# Changes to an antibody Fv against an S1 motif domain-containing protein

The target was an S1 motif domain-containing protein from Spirosomataceae.

Target sequence: MTWQEAKKEYVIGQKIEGKVIYKAPFGDFIDLGVNQEFTVLIQIVDIFNMTEDNYKNKNYHPLGSIVSGIIIGFREHDKQIIFSQKT

Starting Fv, numbered sequentially along each chain: VH: QVQLVQSGAEVKKPGSSVKVSCKASGYTSTSLFFHWVRQAPGQGLEWIGWIYLKSGITEYNEKFKGKATITADESTNTAYMELSSLRSEDTAVYYCARGSGSFTLEYWGQGTLVTVSS VL: DIQMTQSPSTLSASVGDRVTITCRSSQSLSGIIRNLPPEWYQQKPGKAPKLLIYKTSNLQSGVPARFSGSGSGTEFTLTISSLQPDDFATYYCFQEFQVPVTFGQGTKVEVK

Here is the predicted structure of the unmutated complex.
């Protein structure tokens, strides 16, 4: 799925679900299972019930786990979908 | 347009502390990660740590744990960094910078010179 | 920790020269996720750093087209196709994918 296709397929407010494929210091990158040519990111600030302890222990969203949330934005320069677990 | 304005230069004696501020203006709600970066005279850039303004979640470079304390005040869109037990080696320009969701540092404060001398 | 090692540390050049600065990472940065580090920053004396290139090869808005970035794996370059007087500065590469996030030690581009 290309970035142009993704912008047509997905909308702000839509629920998405996918697998954690990389854990960065600022958030988790998600695979939607659509052979994506774009990135999907949930930032640590948008993770439900994130605490300092959970963050420091890396005790949230294990690599390979399934996570879900609501699309809150599209970053054109990054070709990136941003989503949130905080409604 | 995001602007980061830092507090003014400080001259401190060894053993004292200093608190530098960084106020963001023109900012909307997306991602408010504030990074602190050090540059000693004639030296390169060195990352100190970050804070997420809304939750106070922090991450530190291990080198600066116990030296730097990063805090924030969401109501004023201001991040702070306190340096404790100052030594001459802490003489540097301290920058704040805004990270995007991928921590690309697009916006930088003007820098705050902290001079530690006896 | 991911170390970023720049070469050369200092580069003397004339206006009009093609300038190439190299940054090597201690671990691979490419192939993990699309649109990954490094970034490249320019810094002039007494001023804050300025973003030039993000995610290896993307030109930041407002940056002249003579700047370009490339690379993969552990080796990355910043290129200035025709050096201008405004380009005499220090350049840093940066990675933010692993804590501690790290800068290269810098490359000073100075007048020959």
């Amino acid at each position: 799925m290309t970035w142009q296709e993704a912008k047509k397929e997905y909308v702000i407010g839509q629920k998405i679900e996918g697998k954690v494929i990389y854990k960065a210091p600022f958030g988790d990158f998600i695979d939607l299972g659509v052979n994506q040519e774009f990135t999907v990111l949930i930032q640590i600030v948008d993770i439900f019930n994130m605490t300092e302890d959970n963050y420091k222990n890396k005790n949230y969203h294990p690599l390979g786990s399934i996570v879900s949330g609501i699309i809150i934005g599209f970053r054109e320069h990054d070709k990136q979908i941003i989503f949130s677990q905080k409604t | 347009q995001v602007q980061l304005v830092q507090s003014g230069a400080e001259v401190k004696k060894p053993g004292s502390s200093v608190k530098v501020s960084c106020k963001a203006s023109g900012y909307t709600s997306t991602s408010l990660f504030f990074h602190w970066v050090r540059q000693a005279p004639g030296q390169g850039l060195e990352w100190i740590g970050w804070i997420y303004l809304k939750s106070g979640i922090t991450e530190y470079n291990e080198k600066f744990k116990g030296k730097a304390t990063i805090t924030a005040d969401e109501s004023t869109n201001t991040a702070y960094m306190e340096l404790s037990s100052l030594r001459s080696e802490d003489t540097a320009v301290y920058y704040c910078a805004r990270g995007s969701g991928s921590f690309t540092l697009e916006y930088w404060g003007q820098g705050t010179l902290v001079t530690v001398s006896s | 920790d991911i170390q970023m090692t720049q070469s050369p540390s200092t580069l003397s050049a004339s206006v009009g020269d093609r300038v190439t600065i190299t940054c090597r990472s201690s671990q691979s940065l490419s192939g993990i996720i699309r649109n990954l580090p490094p970034e490249w920053y320019q810094q002039k004396p007494g001023k804050a750093p300025k973003l030039l290139i993000y995610k290896t090869s993307n030109l930041q808005s407002g940056v002249p087209a003579r700047f370009s970035g490339s690379g993969s794996g552990t080796e990355f370059t910043l290129t200035i196709s025709s050096l201008q007087p405004d380009d005499f500065a220090t350049y840093y590469c940066f990675q933010e994918f692993q804590v501690p996030v790290t800068f290269g030690q810098g490359t000073k581009v100075e007048v020959k």

All structures and outcomes here were computed, and none was measured.

1. The first mutant put aspartate in place of VH Ser102, in CDR-H3. The starting design had no reliable pose, so the serine's contacts were unknown. With this change, predicted binding improved, and the mutant became the incumbent. Asp102 packed against target Phe26 and formed a salt bridge with target Arg75. That charge pairing probably helped fix the loop in position, despite the like charge of target Asp78 nearby.

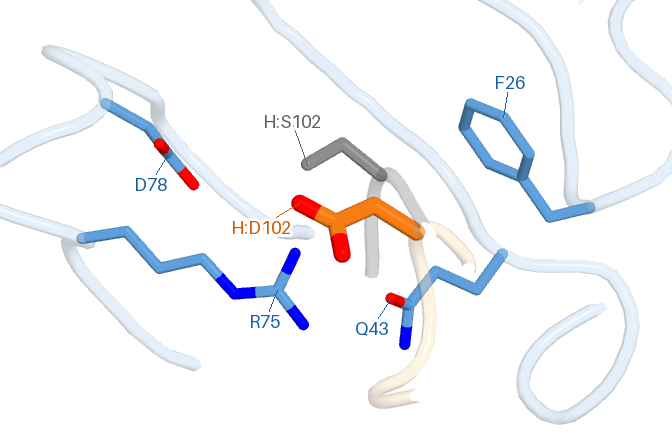
Aspartate in place of VH Ser102 near target Phe26, Gln43, Arg75 and Asp78, with old side chains gray, new ones orange and target residues blue. Each close-up shows one of several predicted models, with close polar atoms joined by dashes; only those that persist from model to model count as bonds in the text.

2. Tyrosine was tried in place of VH Phe103, which lay against target Pro25 and Phe26. Owing to this change, the modelled complex weakened greatly, and the incumbent stayed. No trustworthy pose remained. Tyrosine adds only a hydroxyl, so this nonpolar patch may have lacked the room or hydrogen-bonding partner it needed.

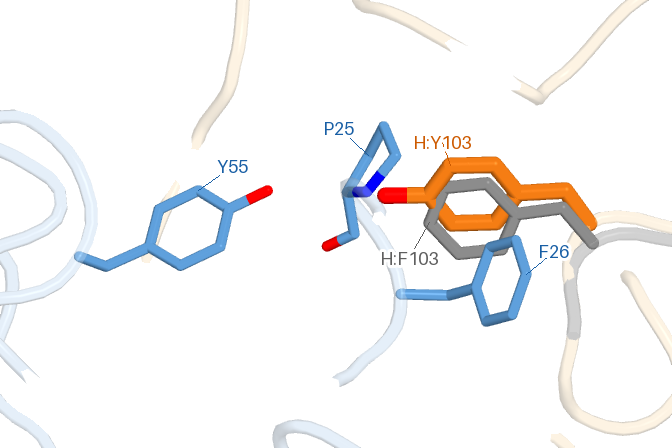
Tyrosine in place of VH Phe103, with target Pro25, Phe26 and Tyr55.

3. Phenylalanine went in place of VL Tyr54, a framework residue that grazed target His77 and Asp78. This variant was predicted to bind about as well as the incumbent and was not kept. The new ring packed on target His77, while VL Ile32 lost contact with target Tyr22. The hydroxyl apparently contributed little.

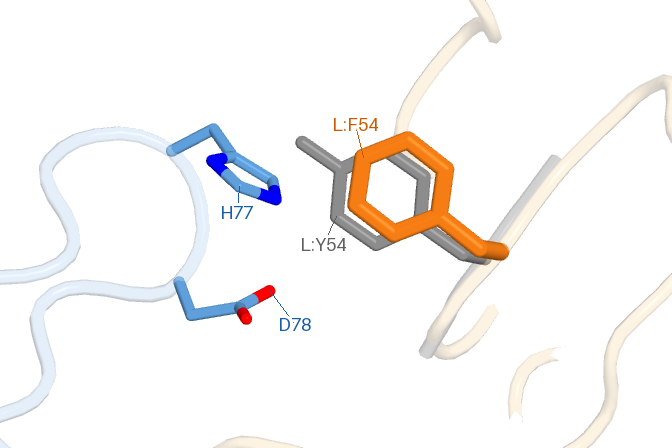
Phenylalanine in place of VL Tyr54, with target His77 and Asp78.

4. Next came isoleucine in place of VH Phe103, the ring resting on target Pro25 and Phe26. What this did to predicted binding was weaken it sharply, so phenylalanine stayed. Again no pose could be trusted. Hydrophobicity alone seemed insufficient: a branched side chain probably could not reproduce the fit of a flat ring against proline and phenylalanine.

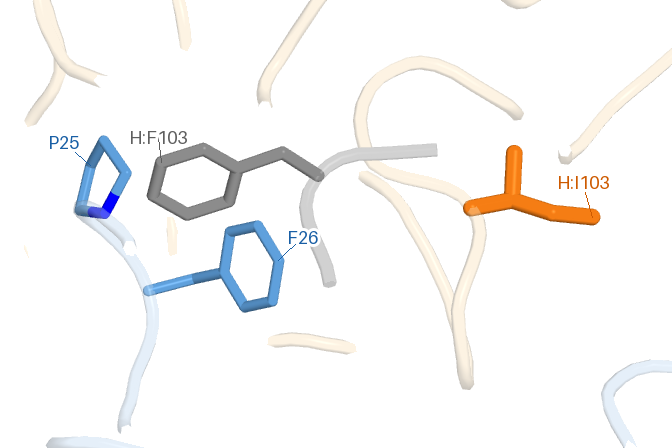
Isoleucine in place of VH Phe103, overlaid on the incumbent's pose with target Pro25 and Phe26.

5. This mutant had threonine in place of VH Ser31, a CDR-H1 residue touching target Val45. With threonine, predicted binding held steady, and the incumbent remained. The valine contact persisted, so the extra methyl group seemed to add little. Elsewhere, VL Tyr54 gained a hydrogen bond to target His77, and VL Ile32 slipped off target Tyr22.

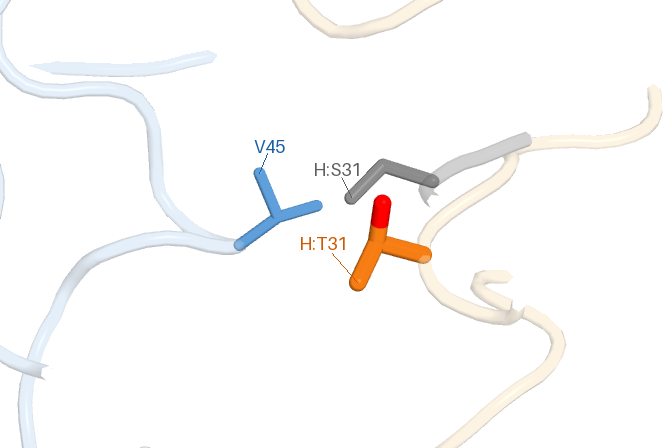
Threonine in place of VH Ser31, with target Val45.

6. Serine was put in place of VL Val99, which packed against target Pro25 from CDR-L3. Owing to this change, the modelled complex strengthened, and the mutant became the incumbent. Serine only brushed the proline, so direct contact did not explain the gain. A smaller residue may have let its neighbors settle better.

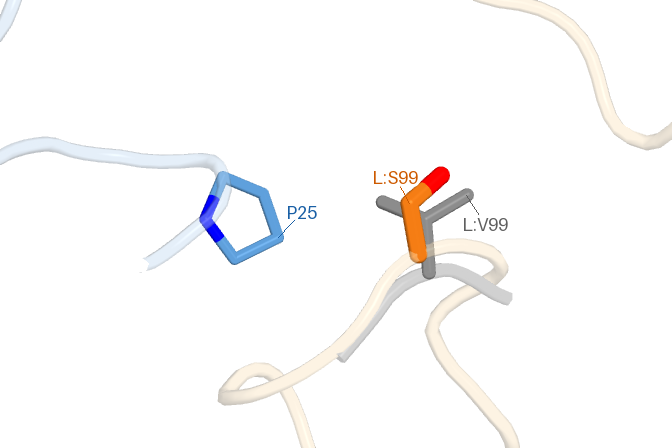
Serine in place of VL Val99, with target Pro25.

7. Two changes came together: alanine in place of VH Phe103 and threonine in place of VL Asn35. The phenylalanine had covered target Pro25 and Phe26. The asparagine, in CDR-L1, had packed on target Thr39 and Asp78 and hydrogen-bonded to Thr39, Gln80 and the Asp78 backbone. This variant was predicted to be far less able to bind and was dropped. It had no dependable pose. Losing the ring could have sufficed, given the earlier results there, so the cost of replacing the amide remained unknown.

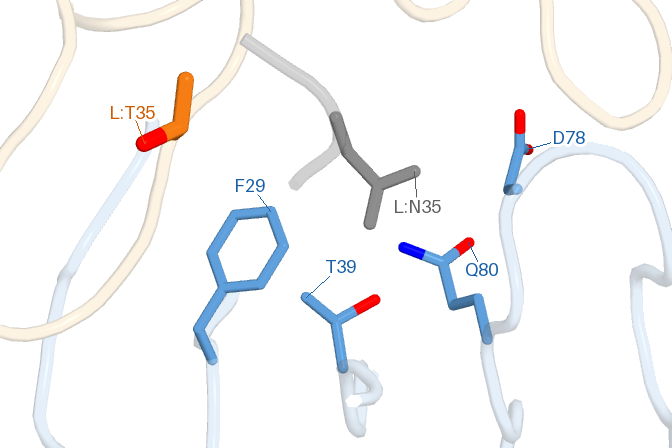
Threonine in place of VL Asn35, overlaid on the incumbent's pose with target Phe29, Thr39, Asp78 and Gln80.

8. This mutant combined leucine in place of VH Gly101 with glutamate in place of VH Asp102. The glycine had lightly touched target Phe26 and Gln43. The aspartate had met target Phe26 and Arg75, with its backbone hydrogen-bonded to target Gln43. What the pair did to predicted binding was weaken it greatly, and neither was kept. Leu101 packed on target Asp78, while Glu102 retained the salt bridge and Phe26 contact and bonded to Gln43 through its side chain. However, VL Phe97 lost its packing on target Phe26 and Phe29. The bulkier loop may have disturbed that aromatic cluster, though neither change could be blamed individually.

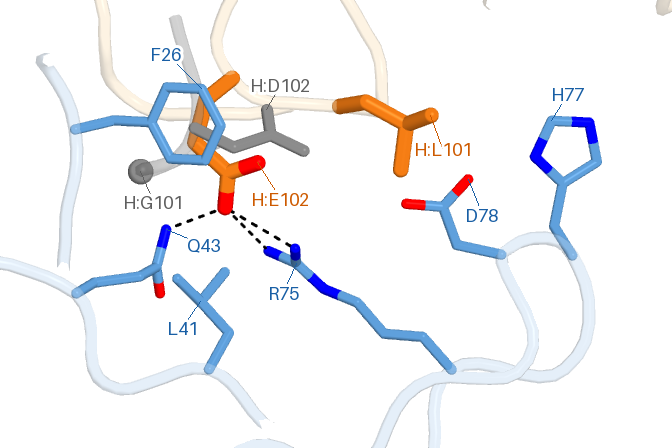
Leucine in place of VH Gly101 and glutamate in place of VH Asp102, with target Phe26, Leu41, Gln43, Arg75, His77 and Asp78.

9. Phenylalanine alone went in place of VH Gly101, which had skimmed target Phe26 and Gln43. With this change, predicted binding fell steeply, and the incumbent stood. Phe101 packed on target Gln43 and Arg75, and its backbone hydrogen-bonded to Gln43. These added contacts did not explain the loss; perhaps the loop accommodated the ring poorly in this particular design.

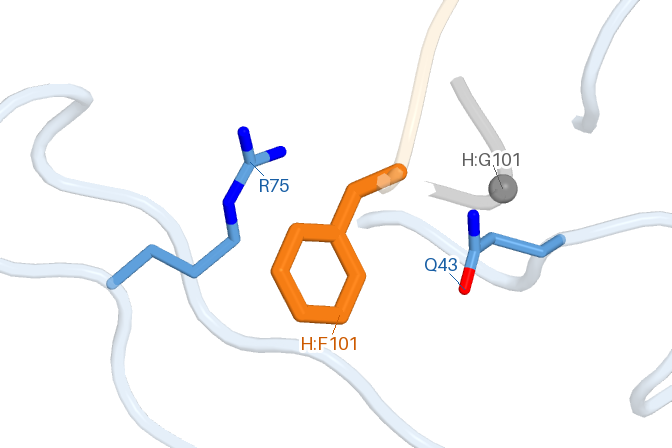
Phenylalanine in place of VH Gly101, with target Gln43 and Arg75.

10. Proline in place of VH Leu53, in CDR-H2, was paired with isoleucine in place of VL Leu29, in CDR-L1. Neither leucine had made a consistent target contact. Owing to the pair, the modelled complex strengthened, and both entered the incumbent. Pro53 still made no steady contact, Ile29 just reached target Tyr22, and VH Leu32 now packed on target Val45. Proline restricts the backbone and might have helped position neighboring loops, but the two contributions could not be separated.

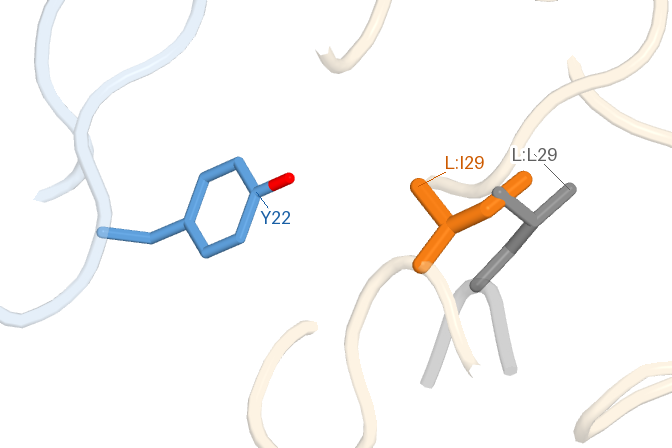
Isoleucine in place of VL Leu29, with target Tyr22.

11. Phenylalanine in place of VH Gly101 was tried on the new incumbent, where glycine still grazed target Phe26 and Gln43. This variant was predicted to be about equally able to bind and was not adopted. The ring packed on target Leu41, Gln43 and Arg75, but VH Asp102 lost its backbone bond to Gln43. CDR-L1 contacts also shifted: VL Ile33 left target Tyr22 and Phe29 for Glu37, VL Ile32 reached target Phe29, and VL Asn35 packed on target Asp78. Gains and losses may have cancelled. The contrast with mutant 9 suggested that tolerance of bulk here depended on the surrounding sequence.

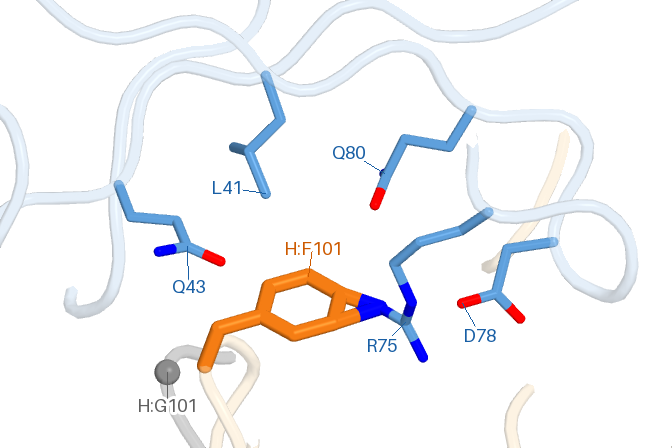
Phenylalanine in place of VH Gly101, with target Leu41, Gln43, Arg75, Asp78 and Gln80.

12. This mutant carried proline in place of VL Ser30 and methionine in place of VL Phe97. The serine had no stable contact. The phenylalanine, in CDR-L3, packed on target Tyr22, Phe26 and Phe29, with its backbone hydrogen-bonded to Tyr22. The pair left predicted binding essentially as it was, and the incumbent stayed. Pro30 brushed target Tyr22, and Met97 preserved all the ring's contacts, suggesting that a flexible hydrophobic side chain could fill this site too.

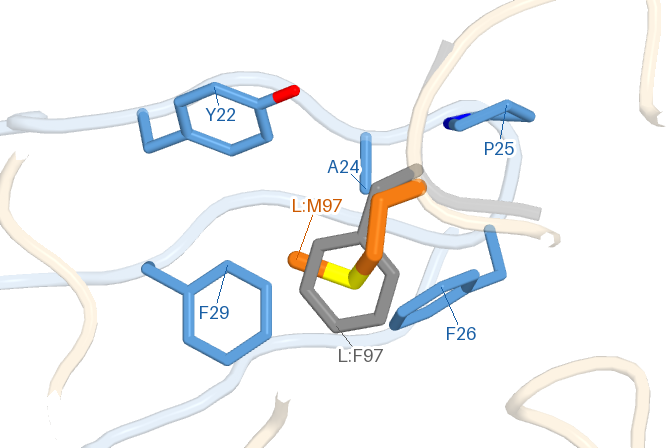
Methionine in place of VL Phe97, with target Tyr22, Ala24, Pro25, Phe26 and Phe29.

13. Glycine in place of VH Lys54, a CDR-H2 residue with no steady contact, accompanied methionine in place of VL Phe97, the ring against target Tyr22, Phe26 and Phe29. With these changes, predicted binding weakened, and both were discarded. Met97 again kept its contacts, Gly54 stayed clear of the target, and VL Asn35 gained packing on target Asp78. Contacts offered no explanation. Since methionine had been tolerated in mutant 12, glycine was the likelier cause, perhaps by loosening its loop, but it was never tested alone.

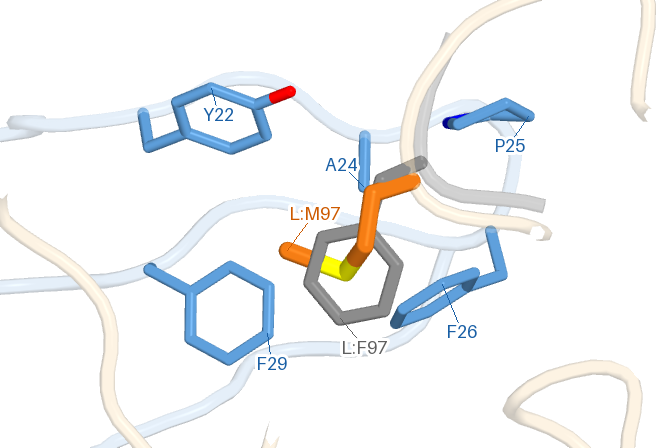
Methionine in place of VL Phe97, with target Tyr22, Ala24, Pro25, Phe26 and Phe29.

14. Valine went in place of VL Ile29, which just reached target Tyr22. The modelled complex stayed about as strong as before, and isoleucine was retained. Although smaller, valine packed more fully on the tyrosine. Either beta-branched residue apparently suited this position.

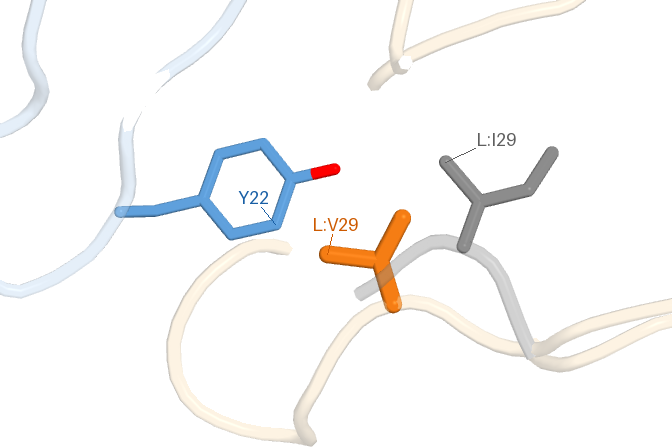
Valine in place of VL Ile29, with target Tyr22.

15. Alanine was tried in place of VH Gly56, a CDR-H2 residue in faint contact with target Glu52. This variant was predicted to be about as able to bind and was not kept. The contact remained faint, so the added methyl probably had little to press against.

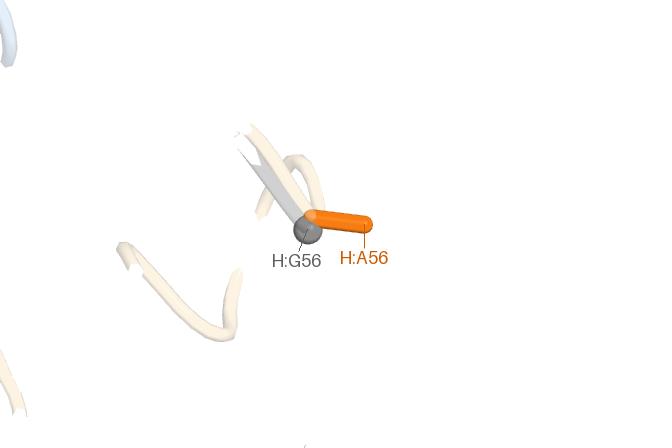
Alanine in place of VH Gly56, with no target residue close enough to be drawn.

The best design was mutant 10, carrying VH Pro53 and Asp102 and VL Ile29 and Ser99. It had a confidently modelled interface and was predicted to bind far better than the starting Fv.

Final sequence: VH: QVQLVQSGAEVKKPGSSVKVSCKASGYTSTSLFFHWVRQAPGQGLEWIGWIYPKSGITEYNEKFKGKATITADESTNTAYMELSSLRSEDTAVYYCARGSGDFTLEYWGQGTLVTVSS VL: DIQMTQSPSTLSASVGDRVTITCRSSQSISGIIRNLPPEWYQQKPGKAPKLLIYKTSNLQSGVPARFSGSGSGTEFTLTISSLQPDDFATYYCFQEFQSPVTFGQGTKVEVK

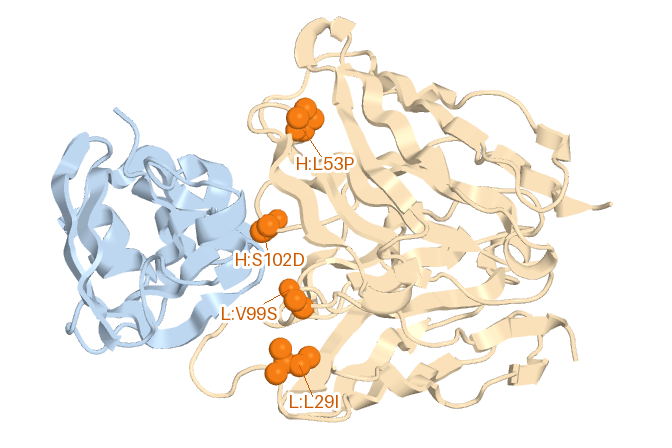
The final complex, with the target pale blue, the binder pale orange and side chains that differ from the start as orange spheres.

The predictions favored a binder that covered target Pro25 and Phe26 with phenylalanine at VH 103 and met target Arg75 with aspartate at VH 102. Target Tyr22, Phe26 and Phe29 suited a large hydrophobic residue at VL 97, either phenylalanine or apparently methionine. Serine was preferred to valine at VL 99, and VH Pro53 and VL Ile29 were favored as a pair.

The final model also placed VH Leu32, Phe33, Trp50 and Tyr52 over the nonpolar patch at target Ile44 and Val45, with VH Trp50, Ile57 and Glu59 against target Tyr55. VL Arg34, Asn35 and Asn58 supplied hydrogen bonds around target Glu37, Thr39, Asp78 and Gln80. None of these binder residues was changed on its own, so their importance was inferred from structure only.

Above all, the predictions argued against replacing VH Phe103. They also discouraged enlarging VH 101 and 102 together, and cast doubt on glycine at VH 54. Bulk at VH 101 was at best neutral, even when it added contacts.